A binder for this site has to cover greasy and aromatic side chains while accommodating the charged and polar groups scattered among them. The target is an IDEAL domain-containing protein from Robertmurraya, and the site is mainly a helical surface where leucines and tyrosines alternate with aspartates and amides. The structures and binding effects described here all come from computation, not experiment.

Target sequence: MKPTPYIAVNTFDHQIDCFCPDADHSEVVTIHRGDIIEISPERKYTVINGWYALVIINQSCSFYMAVEDIEWYFTKEQLISMLDVDLQINYYQYKINQALDEGDEKAFMNFTDKMNHSYEMKGKLLMYLRNVAV

Starting minibinder, 72 residues: MRELIREIIDMLANPESVRELRRVFELLRDNPISEEEFLELAEENPDGDRIRDLFRSLIKDVLADRFARRRR

Here is the predicted structure of the unmutated complex.
Amino acid sequence: MKPTPYIAVNTFDHQIDCFCPDADHSEVVTIHRGDIIEISPERKYTVINGWYALVIINQSCSFYMAVEDIEWYFTKEQLISMLDVDLQINYYQYKINQALDEGDEKAFMNFTDKMNHSYEMKGKLLMYLRNVAV
Amino acid sequence: MRELIREIIDMLANPESVRELRRVFELLRDNPISEEEFLELAEENPDGDRIRDLFRSLIKDVLADRFARRRR
């Protein structure tokens, strides 16, 4: 089964946990808006922090991320899937149509901007999927 | 079942968030329903055209998700 790719909605920092027993060698990685994130099936268990998954950013950088942190990023919608992007487009199209019917220019411009961002993300995900299918 | 279809129609008549559309997606994925029966009941709603458009978009999403799972 191929892993489902995710995309970063906004730029944020993530603290990479160190597994060293004696010292805190934590690093901070910046995950940029539009980065493609893969969550591989590789798992690692630690006594202190529980389960970690191997995460791959833009098919180049990889590190272990705590499953609790991954779930947090999903809950805050900082990482989203292609399905989530498609649902956003569906919702924003509905709001745009509603704004047109009501003559609400402010809502129209707001949701058009949001839909443009969603299409940008969809384009990056589609390009990624095309490249990995080859 | 007609009761589930009516619930979905009510949810699609005035969705307030992307999360609500995700909930409908999950219902459509997990509960096979007749498109013909859905469209029949949606015609009874004054917002039927918008409900139909959202429903068809969500069915397309369900089918795409199914294809993605089968390619593996």

Every replacement is in the binder. Each round is compared with the reference, the best design up to that point.

## Round 1: D65Y

Binder Asp65, in helix 4, has no steady contact with the target. With D65Y, the design is expected to be a stronger binder and becomes the reference. The tyrosine packs against target Met82 and Leu83 and hydrogen-bonds to target Asp86. It probably suits this spot because its ring covers nonpolar surface while its hydroxyl can serve a polar partner.

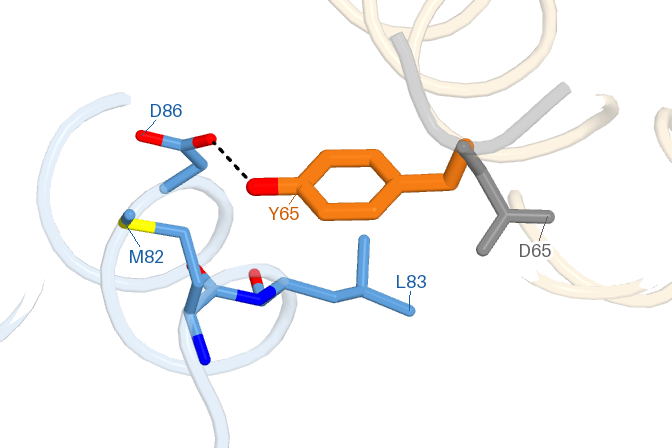
D65Y beside target Met82, Leu83 and Asp86, with the old side chain gray, the new one orange and target residues blue. Dashes in these pictures mark polar contacts in a single prediction; the text follows the consensus of the predictions, so the two can differ.

## Round 2: L21T and R50W

Binder Leu21, in helix 2, rests on target Asn90 and Tyr91, while Arg50, in helix 4, forms a salt bridge with target Asp101. Predicted binding is much weaker after both replacements, and neither is kept. No reliable bound arrangement emerges. Threonine offers less nonpolar surface and tryptophan adds bulk, but their effects cannot be separated.

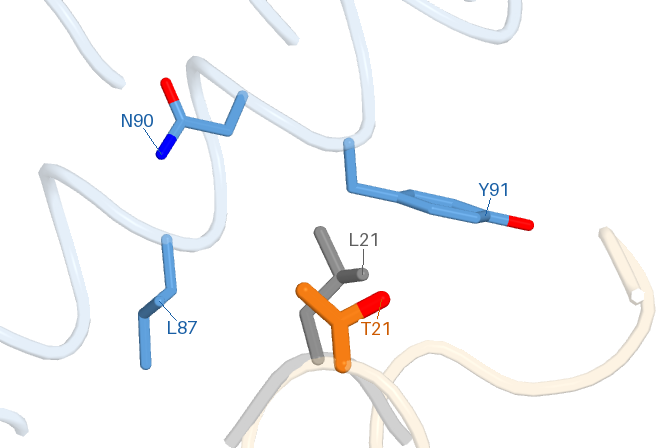
L21T overlaid on the earlier design's pose, with target Leu87, Asn90 and Tyr91.

## Round 3: S17I

Ser17, in the binder loop before helix 2, only grazes target Tyr91. S17I alone is far inferior by the score and is dropped. The model cannot place this variant with confidence. Perhaps the loop needs a small, unbranched residue to hold its shape.

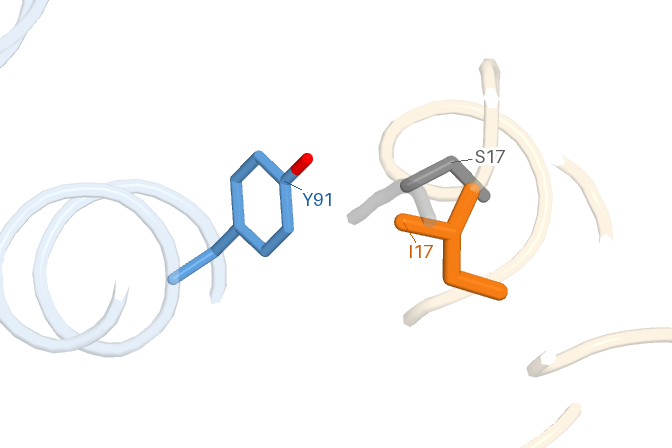
S17I near target Tyr91.

## Round 4: S17T and L54M

Binder Ser17, at the edge of target Tyr91, is replaced together with Leu54, which lies against target Tyr94 from helix 4. This pair is expected to be a much weaker binder and is discarded. Its placement is again uncertain. Threonine shares isoleucine's branching next to the backbone, which fits the idea of a constrained loop, though methionine may also contribute.

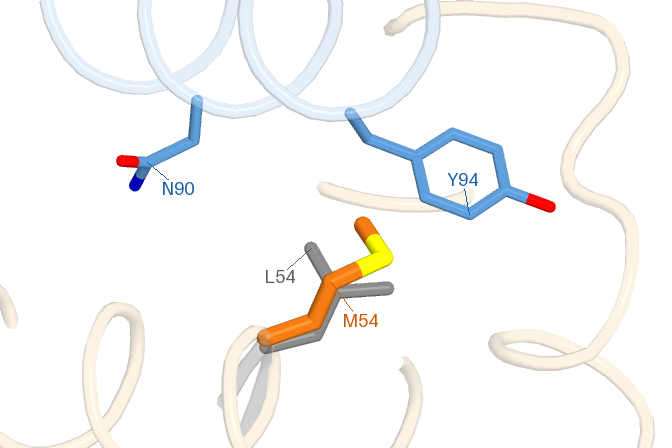
L54M with target Asn90 and Tyr94.

## Round 5: D61E

Binder Asp61, in helix 4, hydrogen-bonds to target Asn90 but sits near the like charge of target Asp86. Predicted binding falls sharply with D61E, so the reference stands. Glutamate touches target Leu83 and Asp86 and loses the hydrogen bond, while binder Arg50 trades its salt bridge for packing on target Tyr94. The likely problem is a longer acid pressed against another acid.

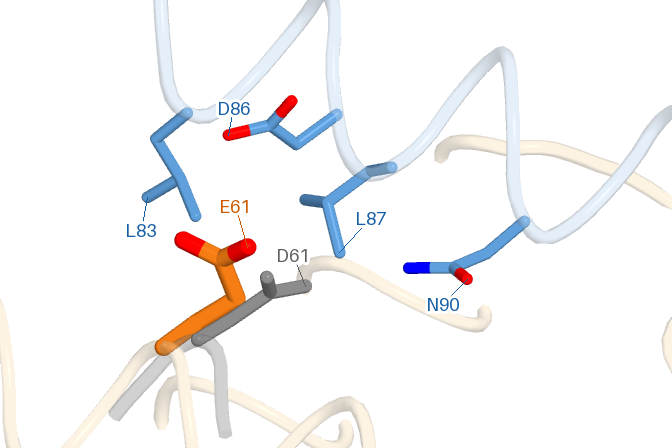
D61E among target Leu83, Asp86, Leu87 and Asn90.

## Round 6: D61E and Y65E

This round replaces binder Asp61, the partner of target Asn90, and Tyr65, which contacts target Met82, Leu83 and Asp86. By the score, the variant is far inferior, and it is set aside. Binder Glu61 again crowds target Asp86, and Glu65 makes no lasting contact. Losing the ring probably hurts, but D61E already causes a large drop alone.

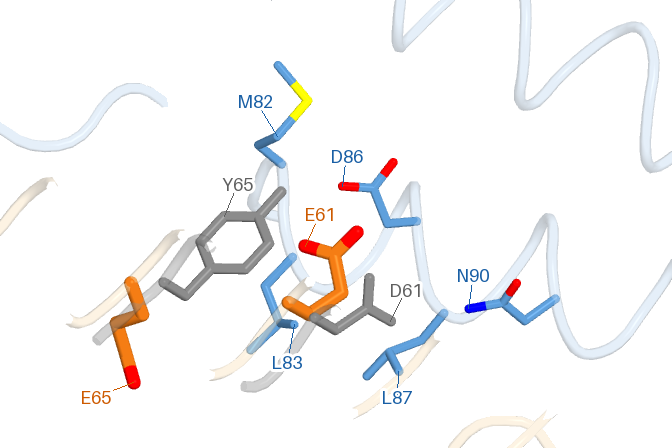
D61E and Y65E facing target Met82, Leu83, Asp86, Leu87 and Asn90.

## Round 7: R22E and L54A

From helix 2, binder Arg22 pairs with target Asp84 and lies along Leu87. Binder Leu54 covers target Tyr94. With both replaced, predicted binding is much weaker and the reference is unchanged. The complex has no dependable geometry. Either the charge reversal beside an aspartate or the loss of leucine's packing could be responsible.

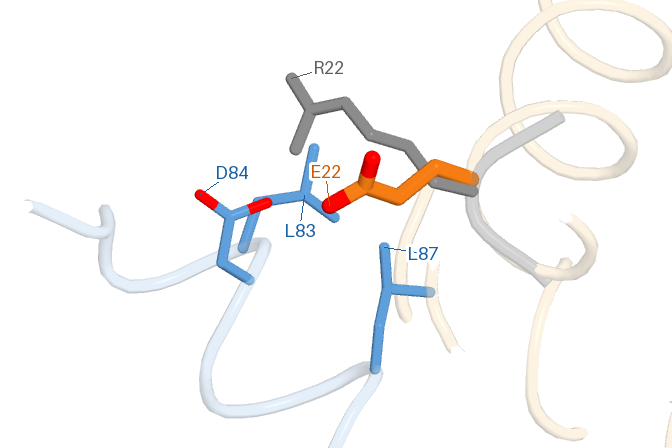
R22E superimposed on the earlier design's pose, with target Leu83, Asp84 and Leu87.

## Round 8: E16R and Y65L

Binder Glu16, in the loop, makes a backbone hydrogen bond to target Tyr91, and Tyr65 spans target Met82, Leu83 and Asp86. The double replacement is expected to be a far weaker binder and is not retained. No convincing pose is found. Leucine cannot supply tyrosine's hydrogen bond, but the reversed loop charge could matter as well.

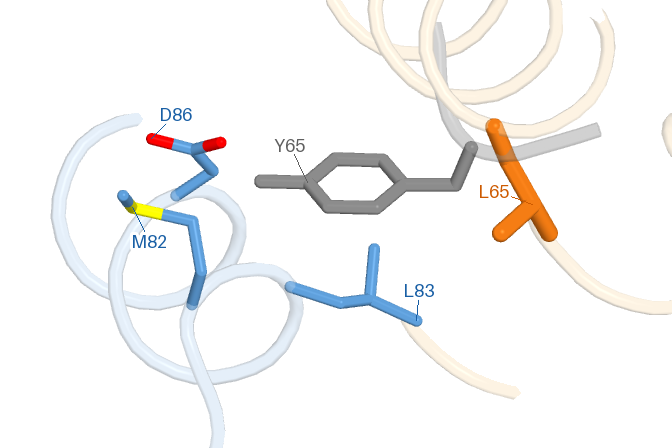
Y65L beside target Met82, Leu83 and Asp86.

## Round 9: L54E and D61E

Binder Leu54, on target Tyr94, and Asp61, bonded to target Asn90, both become glutamate. The result is inferior by the score and is dropped. Binder Glu54 merely brushes target Asn90, and Glu61 still presses on target Asp86. Binder Arg50 again gives up its salt bridge to pack on target Tyr94, while binder Arg19 and Ser57 gain hydrogen bonds to the target's Thr75 backbone and Asn90, respectively. Those bonds might explain why the loss is smaller than with D61E alone.

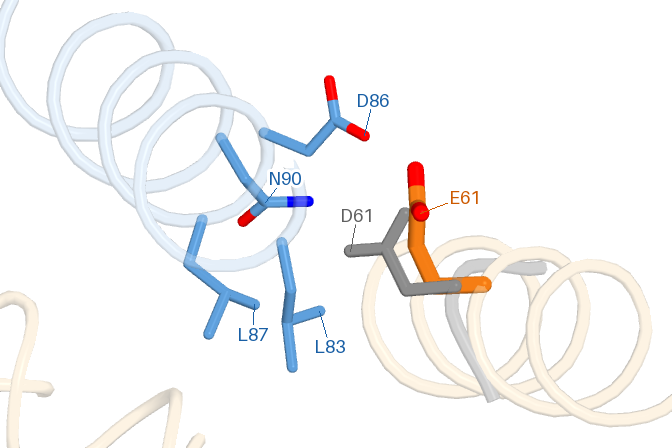
D61E with target Leu83, Asp86, Leu87 and Asn90.

## Round 10: E20D and D61L

Binder Glu20, in helix 2, has no persistent target contact, whereas Asp61 bonds to target Asn90 close to Asp86. Predicted binding is stronger, and both replacements enter the reference. Binder Asp20 stays off the target, Leu61 packs against target Asp86, and binder Ser57 takes over the bond to target Asn90. Relief of charge repulsion is a plausible reason, consistent with the glutamate results, although D61L is not tested alone.

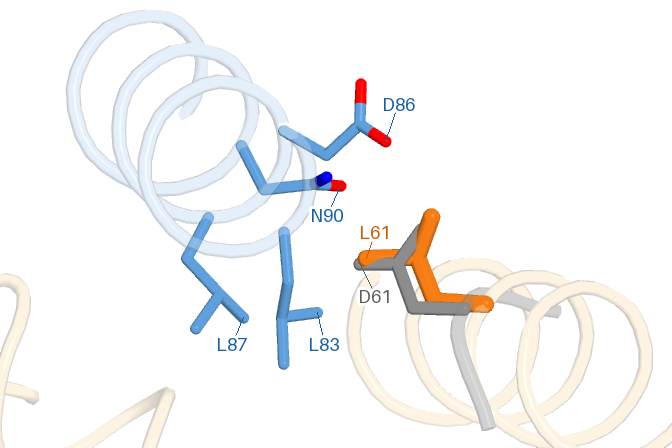
D61L among target Leu83, Asp86, Leu87 and Asn90.

## Round 11: V18P and I51M

Binder Val18, at the start of helix 2, nestles against target Leu87, Gln88 and Tyr91. Ile51, in helix 4, makes no regular target contact. Predicted binding is about the same, so neither replacement is adopted. Proline keeps target Gln88 and Tyr91 but loses Leu87, and methionine stays out of the interface. Two gains may compensate: binder Ala13 makes a backbone hydrogen bond to target Tyr94, and binder Arg19 pairs with target Glu77.

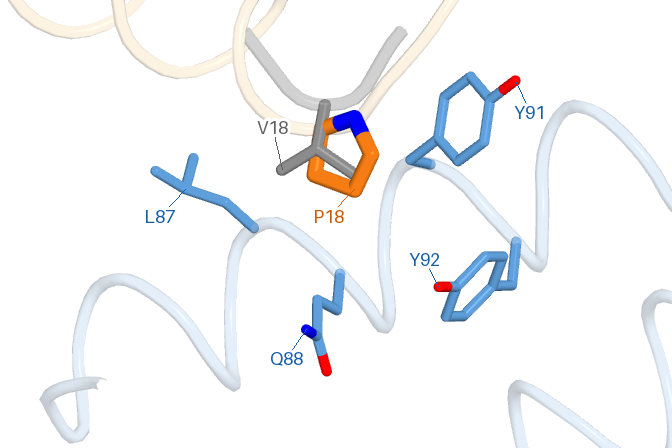
V18P with target Leu87, Gln88, Tyr91 and Tyr92.

## Round 12: F25A and I51M

Binder Phe25, in helix 2, leans on target Leu83, and Ile51 has no steady target partner. This variant is expected to be a weaker binder and is not carried forward. Alanine scarcely reaches target Leu87 and methionine again makes no contact, though binder Ala13 regains its bond to target Tyr94. Since I51M appeared in a neutral pair, the missing ring is the likelier cause.

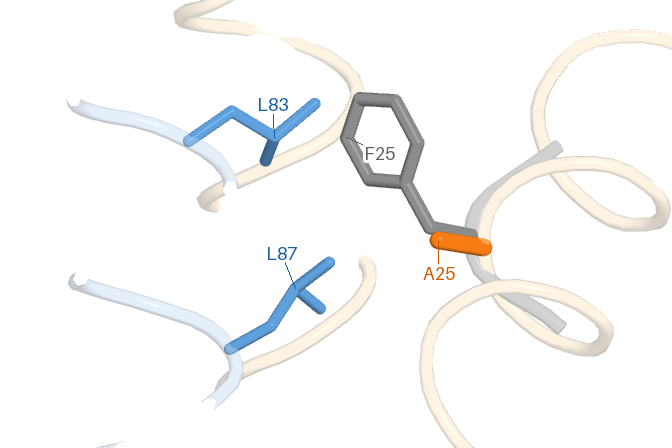
F25A near target Leu83 and Leu87.

## Round 13: V18P

Binder Val18, packed against target Leu87, Gln88 and Tyr91, is now replaced alone. The variant is level by the score, and valine stays. Proline again contacts target Gln88 and Tyr91, and binder Arg19 again pairs with target Glu77. Proline often fits a helix's first turn, which may explain the tolerance. Comparison with round 11 suggests that I51M does little.

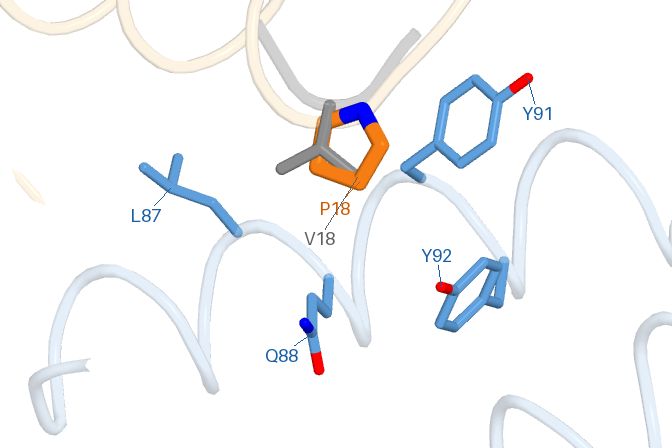
V18P beside target Leu87, Gln88, Tyr91 and Tyr92.

## Round 14: L21Y

Binder Leu21 sits against target Asn90 and Tyr91. With L21Y, predicted binding is far weaker, so leucine remains. Tyrosine keeps both partners, and binder Ser17, Val18 and Phe25 even gain contacts with target Tyr91, Tyr92 and Leu87, respectively. The contacts do not explain the loss. Together with round 2, it may mean that this position needs leucine's particular size and shape.

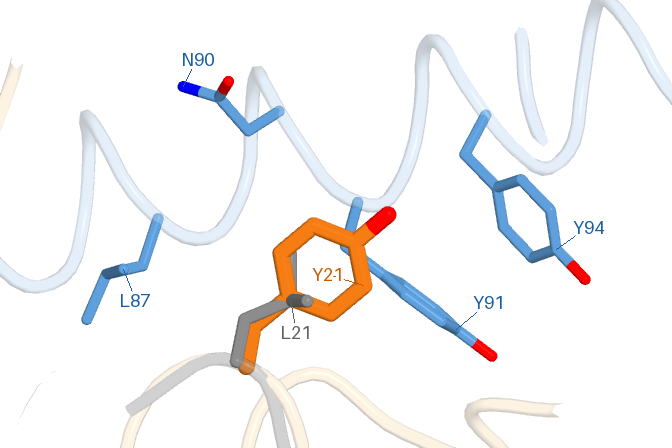
L21Y with target Leu87, Asn90, Tyr91 and Tyr94.

## Round 15: R50S and S57N

In the reference, binder Arg50 lies on target Tyr94 and pairs with Asp101, while Ser57, also in helix 4, hydrogen-bonds to target Asn90. The new design is superior by the score and becomes the reference with both replacements. Binder Ser50 hardly touches target Tyr94, and Asn57 preserves the bond to target Asn90. The salt bridge is thus dispensable here. An amide may match the target's amide better, but neither replacement can be credited individually.

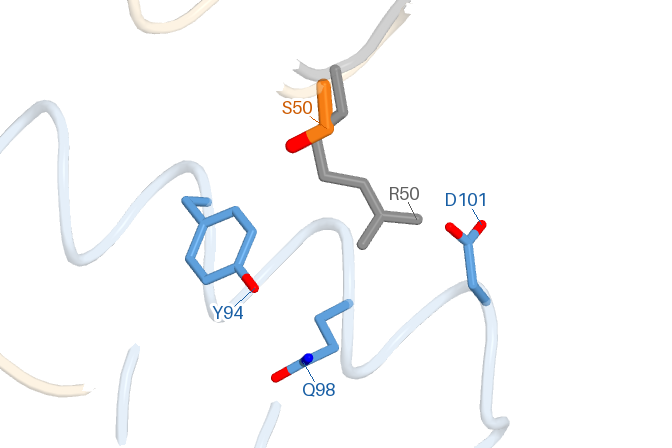
R50S near target Tyr94, Gln98 and Asp101.

## Round 16: F25S and Y65F

Binder Phe25 contacts target Leu83. Binder Tyr65 packs on target Met82 and Leu83 and hydrogen-bonds to their backbone and to Asp86. The pair is expected to be a much weaker binder and is rejected. Serine only skims target Leu87, and phenylalanine retains just the packing on target Leu83. The lost ring at 25 and the lost hydroxyl at 65 probably both matter.

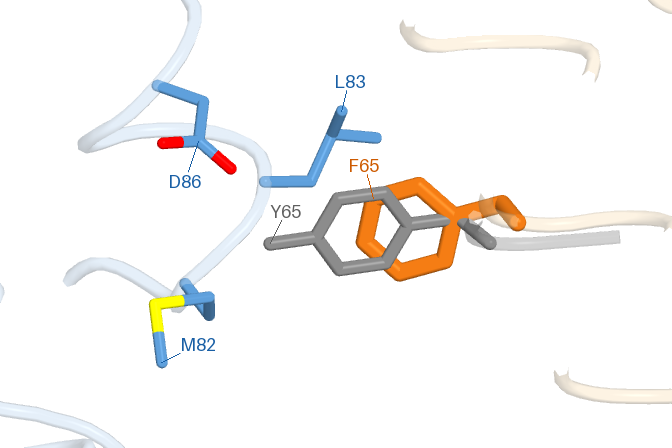
Y65F beside target Met82, Leu83 and Asp86.

## What this target wants from a binder

The best design comes from round 15 and carries E20D, R50S, S57N, D61L and D65Y. Its interface is confidently modelled, and its predicted binding is far stronger than that of the starting design.

Final sequence: MRELIREIIDMLANPESVRDLRRVFELLRDNPISEEEFLELAEENPDGDSIRDLFRNLIKLVLAYRFARRRR

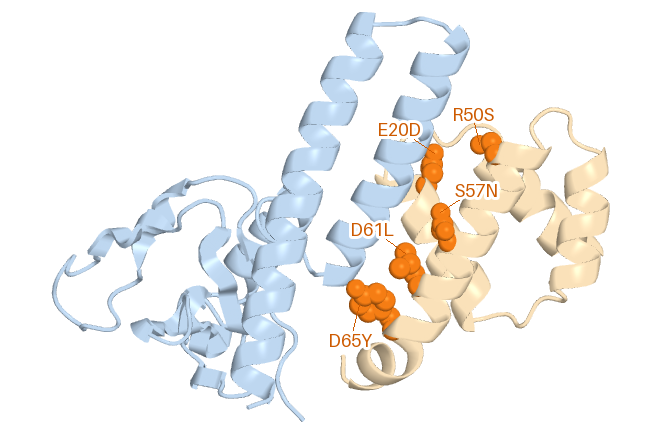
The final complex, with the target pale blue, the binder pale orange and side chains that differ from the start as orange spheres.

Along binder helix 4, the predictions favor tyrosine at 65, offering a ring to target Met82 and Leu83 and a hydroxyl to nearby polar groups. This is the only gain traced to a single replacement. With evidence from paired replacements, they also favor uncharged leucine at 61 beside target Asp86, a hydrogen-bonding residue at 57 for target Asn90, and leucine at 54 on target Tyr94.

Along helix 2, they favor compact valine or proline at 18 and leucine at 21 around target Tyr91, arginine at 22 opposite target Asp84, and a large nonpolar ring at 25 on target Leu83. In the preceding loop, binder Pro15 packs on target Tyr91 and Tyr94, and the Glu16 backbone bonds to target Tyr91.

The predictions argue against an acid at binder position 61, branched residues at 17, tyrosine at 21 and small residues at 25. They do not require a salt bridge to target Asp101, and extra contacts alone do not guarantee stronger predicted binding.